# Shaping a Nanobody Against an Anti-Sigma Factor Antagonist

The target is an anti-sigma factor antagonist from Fusobacteriota, and the binder is a 115-residue nanobody. Structures and binding outcomes alike are computed predictions, with no experimental measurement behind them.

Target sequence: MINNFEILEKNLEGVKELKVIGELDALVAPKLKERITKLVEADCIKFIIDFEEVTHINSLAMGILRGKLKVVKEMGGDIKLIKLNEHIKTIFEMIGLDEIFEIYETEEEAVNSFK

Starting nanobody: QLQLVESGGGLVQAGGSMRLSCAASRNLGSDTTGWHRQAPGKQRELVAKIFKDIQRYADSVKGRFTISRDNTKNTVYLQMNSLKVEDTAVYYCAAIDLVELLFYWGQGTQVTVSS

Numbering is sequential along each chain and follows no antibody scheme. The site joins two stretches of the target. One holds loop residues His56, Ile57 and Asn58 with helical Ser59 and Met62. The other holds helical Glu86, His87, Thr90, Ile91, Glu93, Met94 and Ile95, followed by loop residue Gly96.

Each trial makes one or more swaps in the incumbent, the best design so far, and is judged against it.

## Trial 1: Glu100Thr

Binder Glu100, in CDR3, hydrogen-bonds through its backbone to target His56. The swap to threonine seems not to matter for predicted binding, and the incumbent stays.

Thr100 has no steady contact. Binder Leu98 loses its hydrogen bond to target Ser59, binder Val99 loses its bond to that serine's backbone, and binder Leu101 leaves target Ile91. These contacts appear dispensable here.

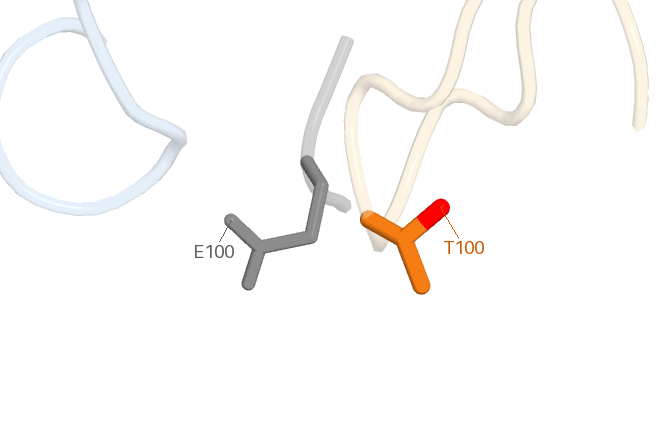
Glu100Thr, with the old binder laid onto the new pose, the old side chain gray and the new orange; target residues, blue in other close-ups, are too distant to draw. The close-ups each come from a single predicted structure, whose polar contacts are dashed; the description keeps to bonds found in a majority of the models.

## Trial 2: Ala94Trp

Binder Ala94, at the base of CDR3, only grazes target Met94. With tryptophan there, the nanobody is predicted to bind more loosely, and the swap is dropped.

No reliable pose emerges. The large indole ring probably lacks room so close to the target helix.

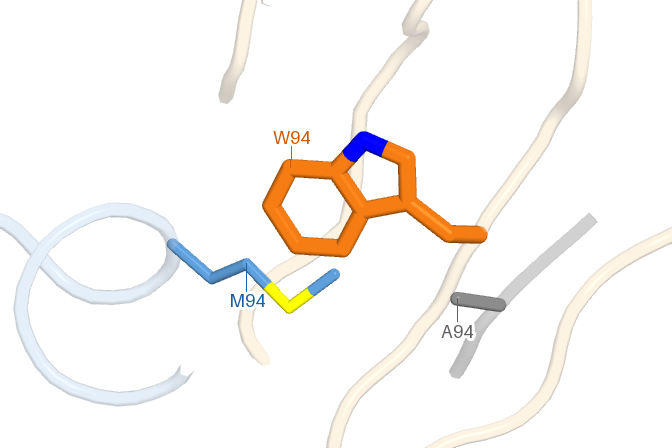
Ala94Trp beside target Met94.

## Trial 3: Phe103Leu

Binder Phe103, in CDR3, rests against target Thr90, Ile91 and Met94. With the swap to leucine, the modelled interaction is greatly reinforced, and this design becomes the incumbent.

Leu103 lies against target His87 and Thr90. A smaller, flexible aliphatic side chain may fit this helical surface better than a flat ring, although the contacts alone do not explain so large a gain.

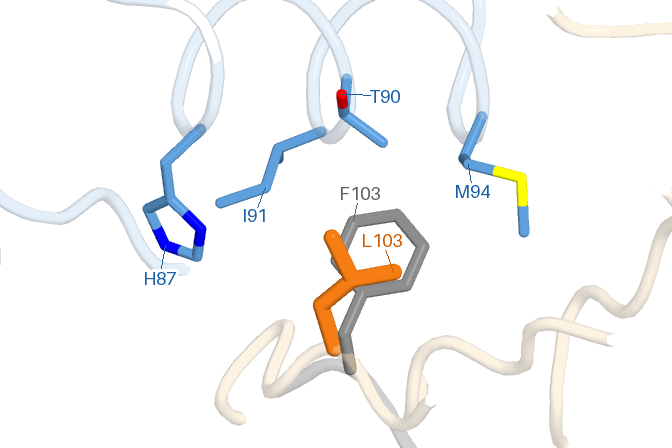
Phe103Leu with target His87, Thr90, Ile91 and Met94.

## Trial 4: Ile96Ser and Glu100His

In CDR3, binder Ile96 touches target Ile91, Met94 and Ile95, while the backbone of binder Glu100 bonds to target His56. Placed in the incumbent, serine and histidine together seem highly unfavorable to predicted binding. Neither is kept.

The complex has no dependable pose. Putting a small hydroxyl group against a hydrophobic patch is a plausible cause, but the histidine may also contribute.

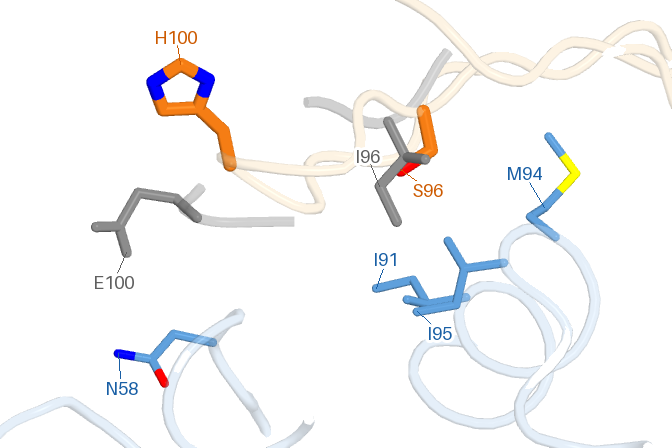
Ile96Ser and Glu100His with target Asn58, Ile91, Met94 and Ile95.

## Trial 5: Lys49Tyr and Ala95Met

Binder Lys49, in CDR2, hydrogen-bonds to the backbone of target Glu93 and Met94 and leans on that methionine, which binder Ala95 in CDR3 merely brushes. The paired swaps reduce predicted affinity and are discarded.

Tyr49 still touches target Met94 but makes no such bonds, and Met95 finds no steady partner. Binder Ala94 gains contact with target Met94, while binder Ile96 leaves target Ile95. A lysine amine suits the exposed carbonyls at a helix end, so its loss may be the cost, though neither swap is isolated.

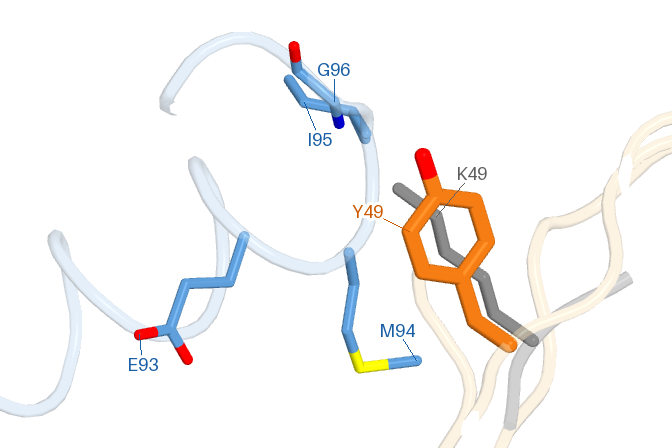
Lys49Tyr with target Glu93, Met94, Ile95 and Gly96.

## Trial 6: Ile54Ala

Binder Ile54, in CDR2, makes no lasting contact with the target. The alanine variant is expected to bind on par with the incumbent, which remains in place.

Ala54 is equally uninvolved, which probably accounts for the result. A salt bridge appears between binder Arg56 and target Glu99, without evident benefit.

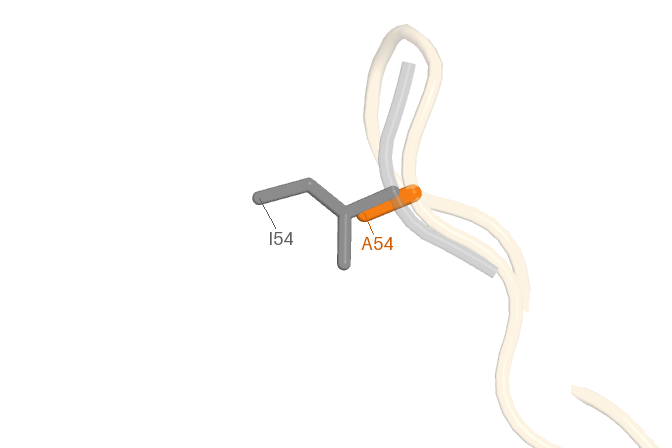
Ile54Ala, with no target residue near enough to draw.

## Trial 7: Arg56Ala

Binder Arg56, also in CDR2, has no steady target partner in the incumbent. After the swap to alanine, the modelled interaction is essentially undisturbed, and the incumbent stays.

Ala56 has no partner either, suggesting that this position lies outside the working interface.

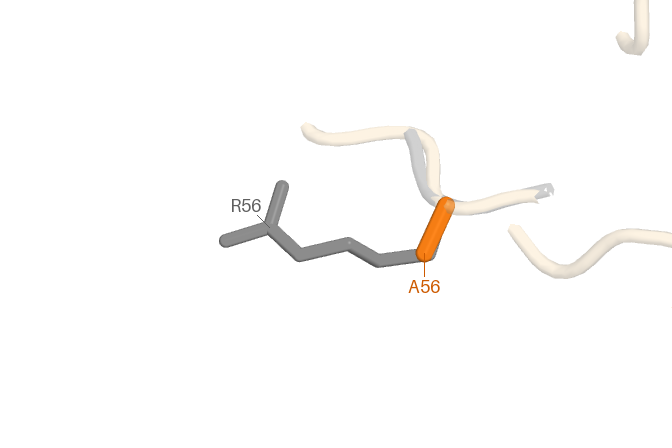
Arg56Ala, with no target residue within drawing distance.

## Trial 8: Gly34Phe and Lys49Val

Binder Gly34, in CDR1, scarcely reaches target Met94. Binder Lys49 rests on that residue and bonds to its backbone and that of target Glu93. Phenylalanine and valine at these positions seem strongly unfavorable to computed binding, and both are rejected.

The nanobody cannot be placed with confidence. Valine cannot replace the lysine's hydrogen bonds, and the new ring may crowd target Met94. Either or both could be responsible.

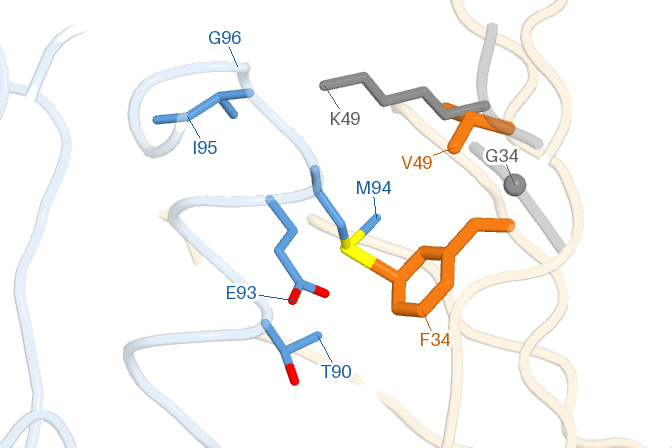
Lys49Val and Gly34Phe with target Thr90, Glu93, Met94, Ile95 and Gly96.

## Trial 9: Val99Ile

Binder Val99, in CDR3, uses its backbone to bond to both the backbone and the side chain of target Ser59. The swap to isoleucine is neutral with respect to predicted affinity and is not carried forward.

Ile99 makes the same bonds. Because the main chain supplies them, an extra side-chain carbon presumably matters little.

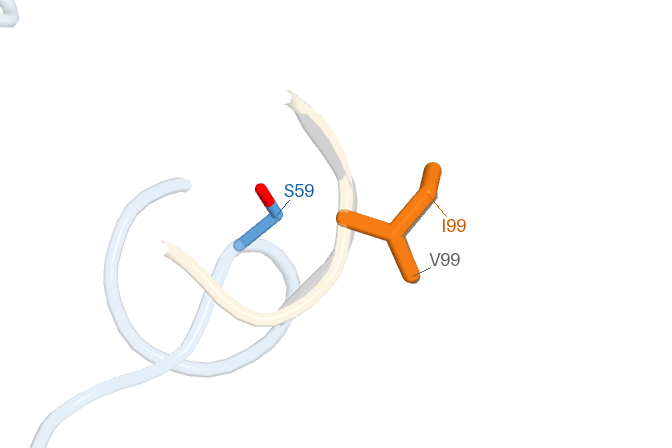
Val99Ile beside target Ser59.

## Trial 10: Leu101Thr

Binder Leu101, in CDR3, nestles among target Asn58, Ser59, Ile91 and Ile95, bridging both stretches of the site. Threonine seems to hurt predicted binding, so leucine stays.

Thr101 bonds to the backbone of target Ile57 and touches target Ser59 and Met62, but no longer reaches target Ile91 or Ile95. Binder Leu98 and Val99 also lose bonds to target Ser59. Those losses are tolerated in trial 1, so the likelier cause is missing hydrophobic contact, which the new hydrogen bond does not repay.

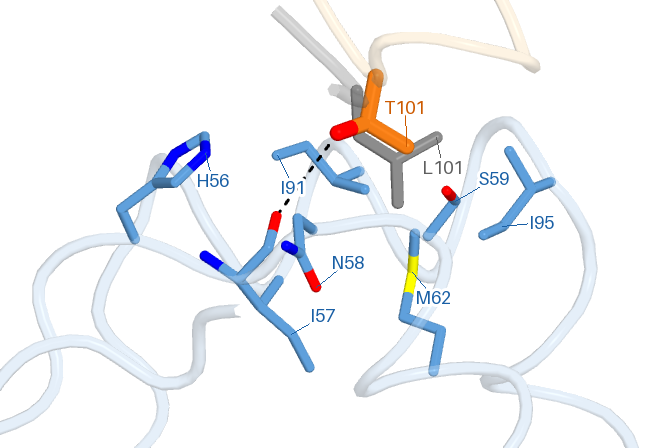
Leu101Thr with target His56, Ile57, Asn58, Ser59, Met62, Ile91 and Ile95.

## Trial 11: Glu100Ser and Leu103Ile

Binder Glu100 bonds through its backbone to target His56, and binder Leu103 meets target His87 and Thr90. With serine and isoleucine, binding is predicted to be looser, and the incumbent holds.

Ser100 loses the bond, while Ile103 keeps leucine's partners and adds target Ile91. Binder Leu101 trades target Ser59 and Ile95 for Ile57, binder Val99 loses its bond to the target Ser59 backbone, and binder Ala94 gains target Met94. Isoleucine's branching near the main chain may shift the loop, but so might the serine.

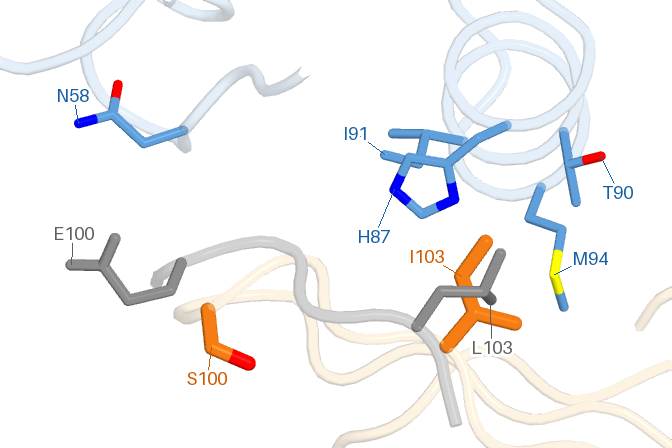
Leu103Ile and Glu100Ser with target Asn58, His87, Thr90, Ile91 and Met94.

## Trial 12: Lys49Tyr and Glu100Ser

Binder Lys49 holds the backbone of target Glu93 and Met94, and binder Glu100 bonds to target His56. Owing to this pair of swaps, the computed interaction is undermined, and neither is adopted.

Tyr49 again touches target Met94 without the hydrogen bonds, whereas Ser100 keeps its backbone bond. Binder Leu101 leaves target Ile91 and Ile95, and binder Val99 releases the target Ser59 backbone. Binder Arg56 gains packing and a salt bridge with target Glu99, and binder Ala94 meets target Met94, apparently without compensating. Suspicion falls on losing the lysine, although it is never replaced alone.

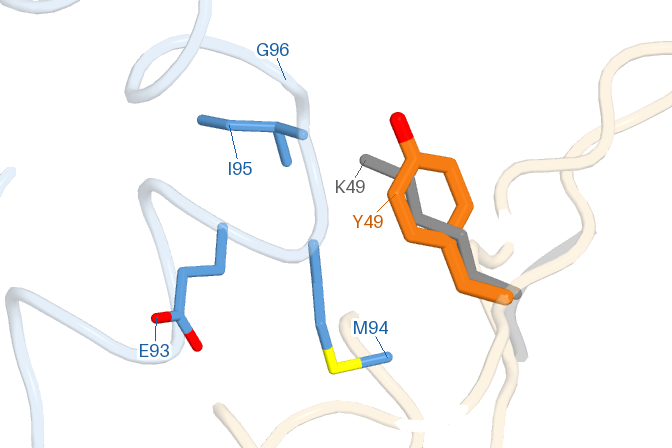
Lys49Tyr near target Glu93, Met94, Ile95 and Gly96.

## Trial 13: Leu103His

Binder Leu103 sits against target His87 and Thr90. Histidine in its place seems very unfavorable to predicted binding, and leucine is retained.

No trustworthy pose is found. Both histidine and phenylalanine fare far worse than leucine, suggesting that rings fit poorly here, and histidine's polarity may add a penalty.

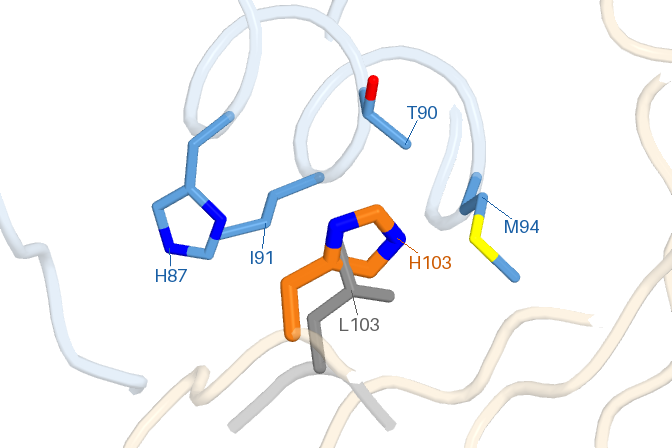
Leu103His with target His87, Thr90, Ile91 and Met94.

## Trial 14: Leu98Ile

Binder Leu98, in CDR3, bonds through its backbone to target Ser59. The swap to isoleucine leaves predicted affinity about the same, and the incumbent stands.

Ile98 preserves the bond, consistent with a position that acts through its main chain.

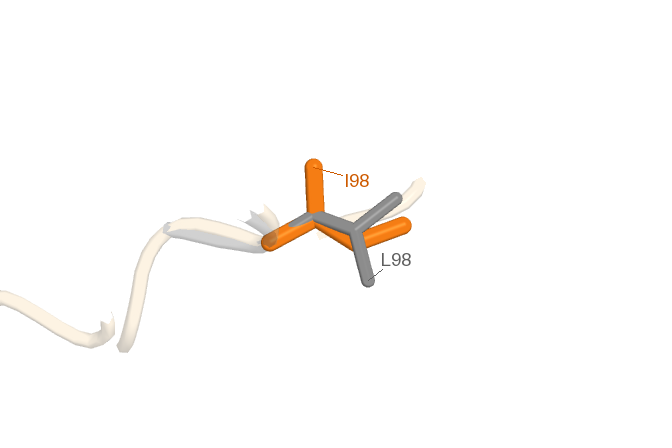
Leu98Ile, with no target residue close enough to show.

## Trial 15: Asp31Met and Thr32Ile

In CDR1, binder Asp31 has no steady target contact, while binder Thr32 touches target Met94. Methionine and isoleucine together seem to help predicted binding, and the design becomes the incumbent.

Met31 likewise has no partner, but Ile32 reaches both target Met94 and Ile95. Fuller nonpolar coverage of that patch is a likely reason, though an effect of removing the aspartate's charge cannot be excluded.

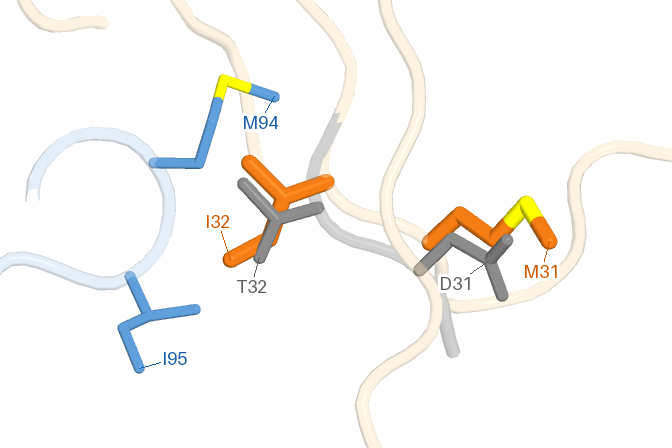
Thr32Ile and Asp31Met with target Met94 and Ile95.

## Trial 16: Ile96Leu and Leu101Phe

Binder Ile96 now touches target Ile91 and Met94, and binder Leu101 touches target Asn58, Ser59, Met62, Ile91 and Ile95. With leucine and phenylalanine respectively, expected binding is on par with the incumbent, which is kept.

Both new residues retain those partners. Phe101 adds target Ile57, and binder Ala94 gains target Met94. These positions seem to tolerate some change of shape when both remain hydrophobic.

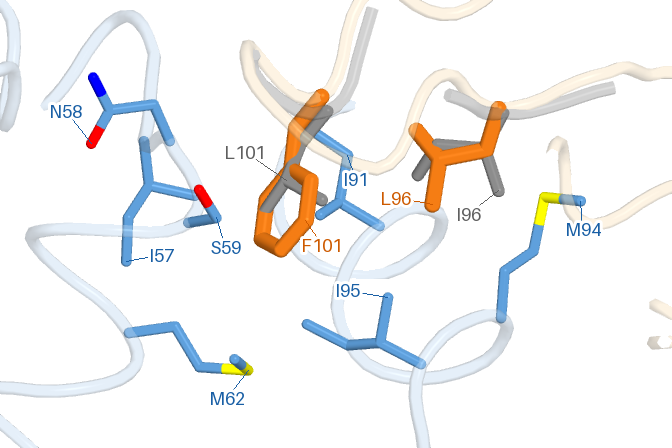
Leu101Phe and Ile96Leu with target Ile57, Asn58, Ser59, Met62, Ile91, Met94 and Ile95.

## The final design: Asp31Met, Thr32Ile and Phe103Leu

The best design comes from trial 15. It is predicted to bind far better than the starting nanobody, with moderate confidence in the modelled interface.

Final nanobody: QLQLVESGGGLVQAGGSMRLSCAASRNLGSMITGWHRQAPGKQRELVAKIFKDIQRYADSVKGRFTISRDNTKNTVYLQMNSLKVEDTAVYYCAAIDLVELLLYWGQGTQVTVSS

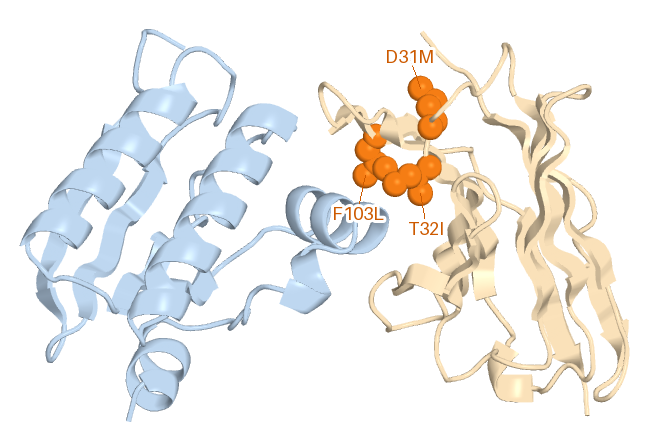
The whole final complex, with the target pale blue, the binder pale orange and the side chains that differ from the start as orange spheres.

## What this target wants from a binder

The predictions favor hydrophobic coverage of target Ile91, Met94 and Ile95, supplied by binder Ile32, Ile96 and Leu101. Ile32 is favored in company with Met31, and leucine at 96 paired with phenylalanine at 101 serves about as well as the original pair. At binder position 103, facing target His87 and Thr90, leucine is the best residue tried.

The favored designs also keep binder Lys49 bonded to the end of the target helix. Binder positions 98 to 100 meet target Ser59 and His56 through their backbone and tolerate some side-chain changes, while the side chains at binder positions 54 and 56 appear dispensable.

The predictions argue against rings at binder position 103, tryptophan at 94 and a small polar residue at 101. On the weaker evidence of paired swaps, they also discourage serine at 96, bulk at 34 and replacement of Lys49.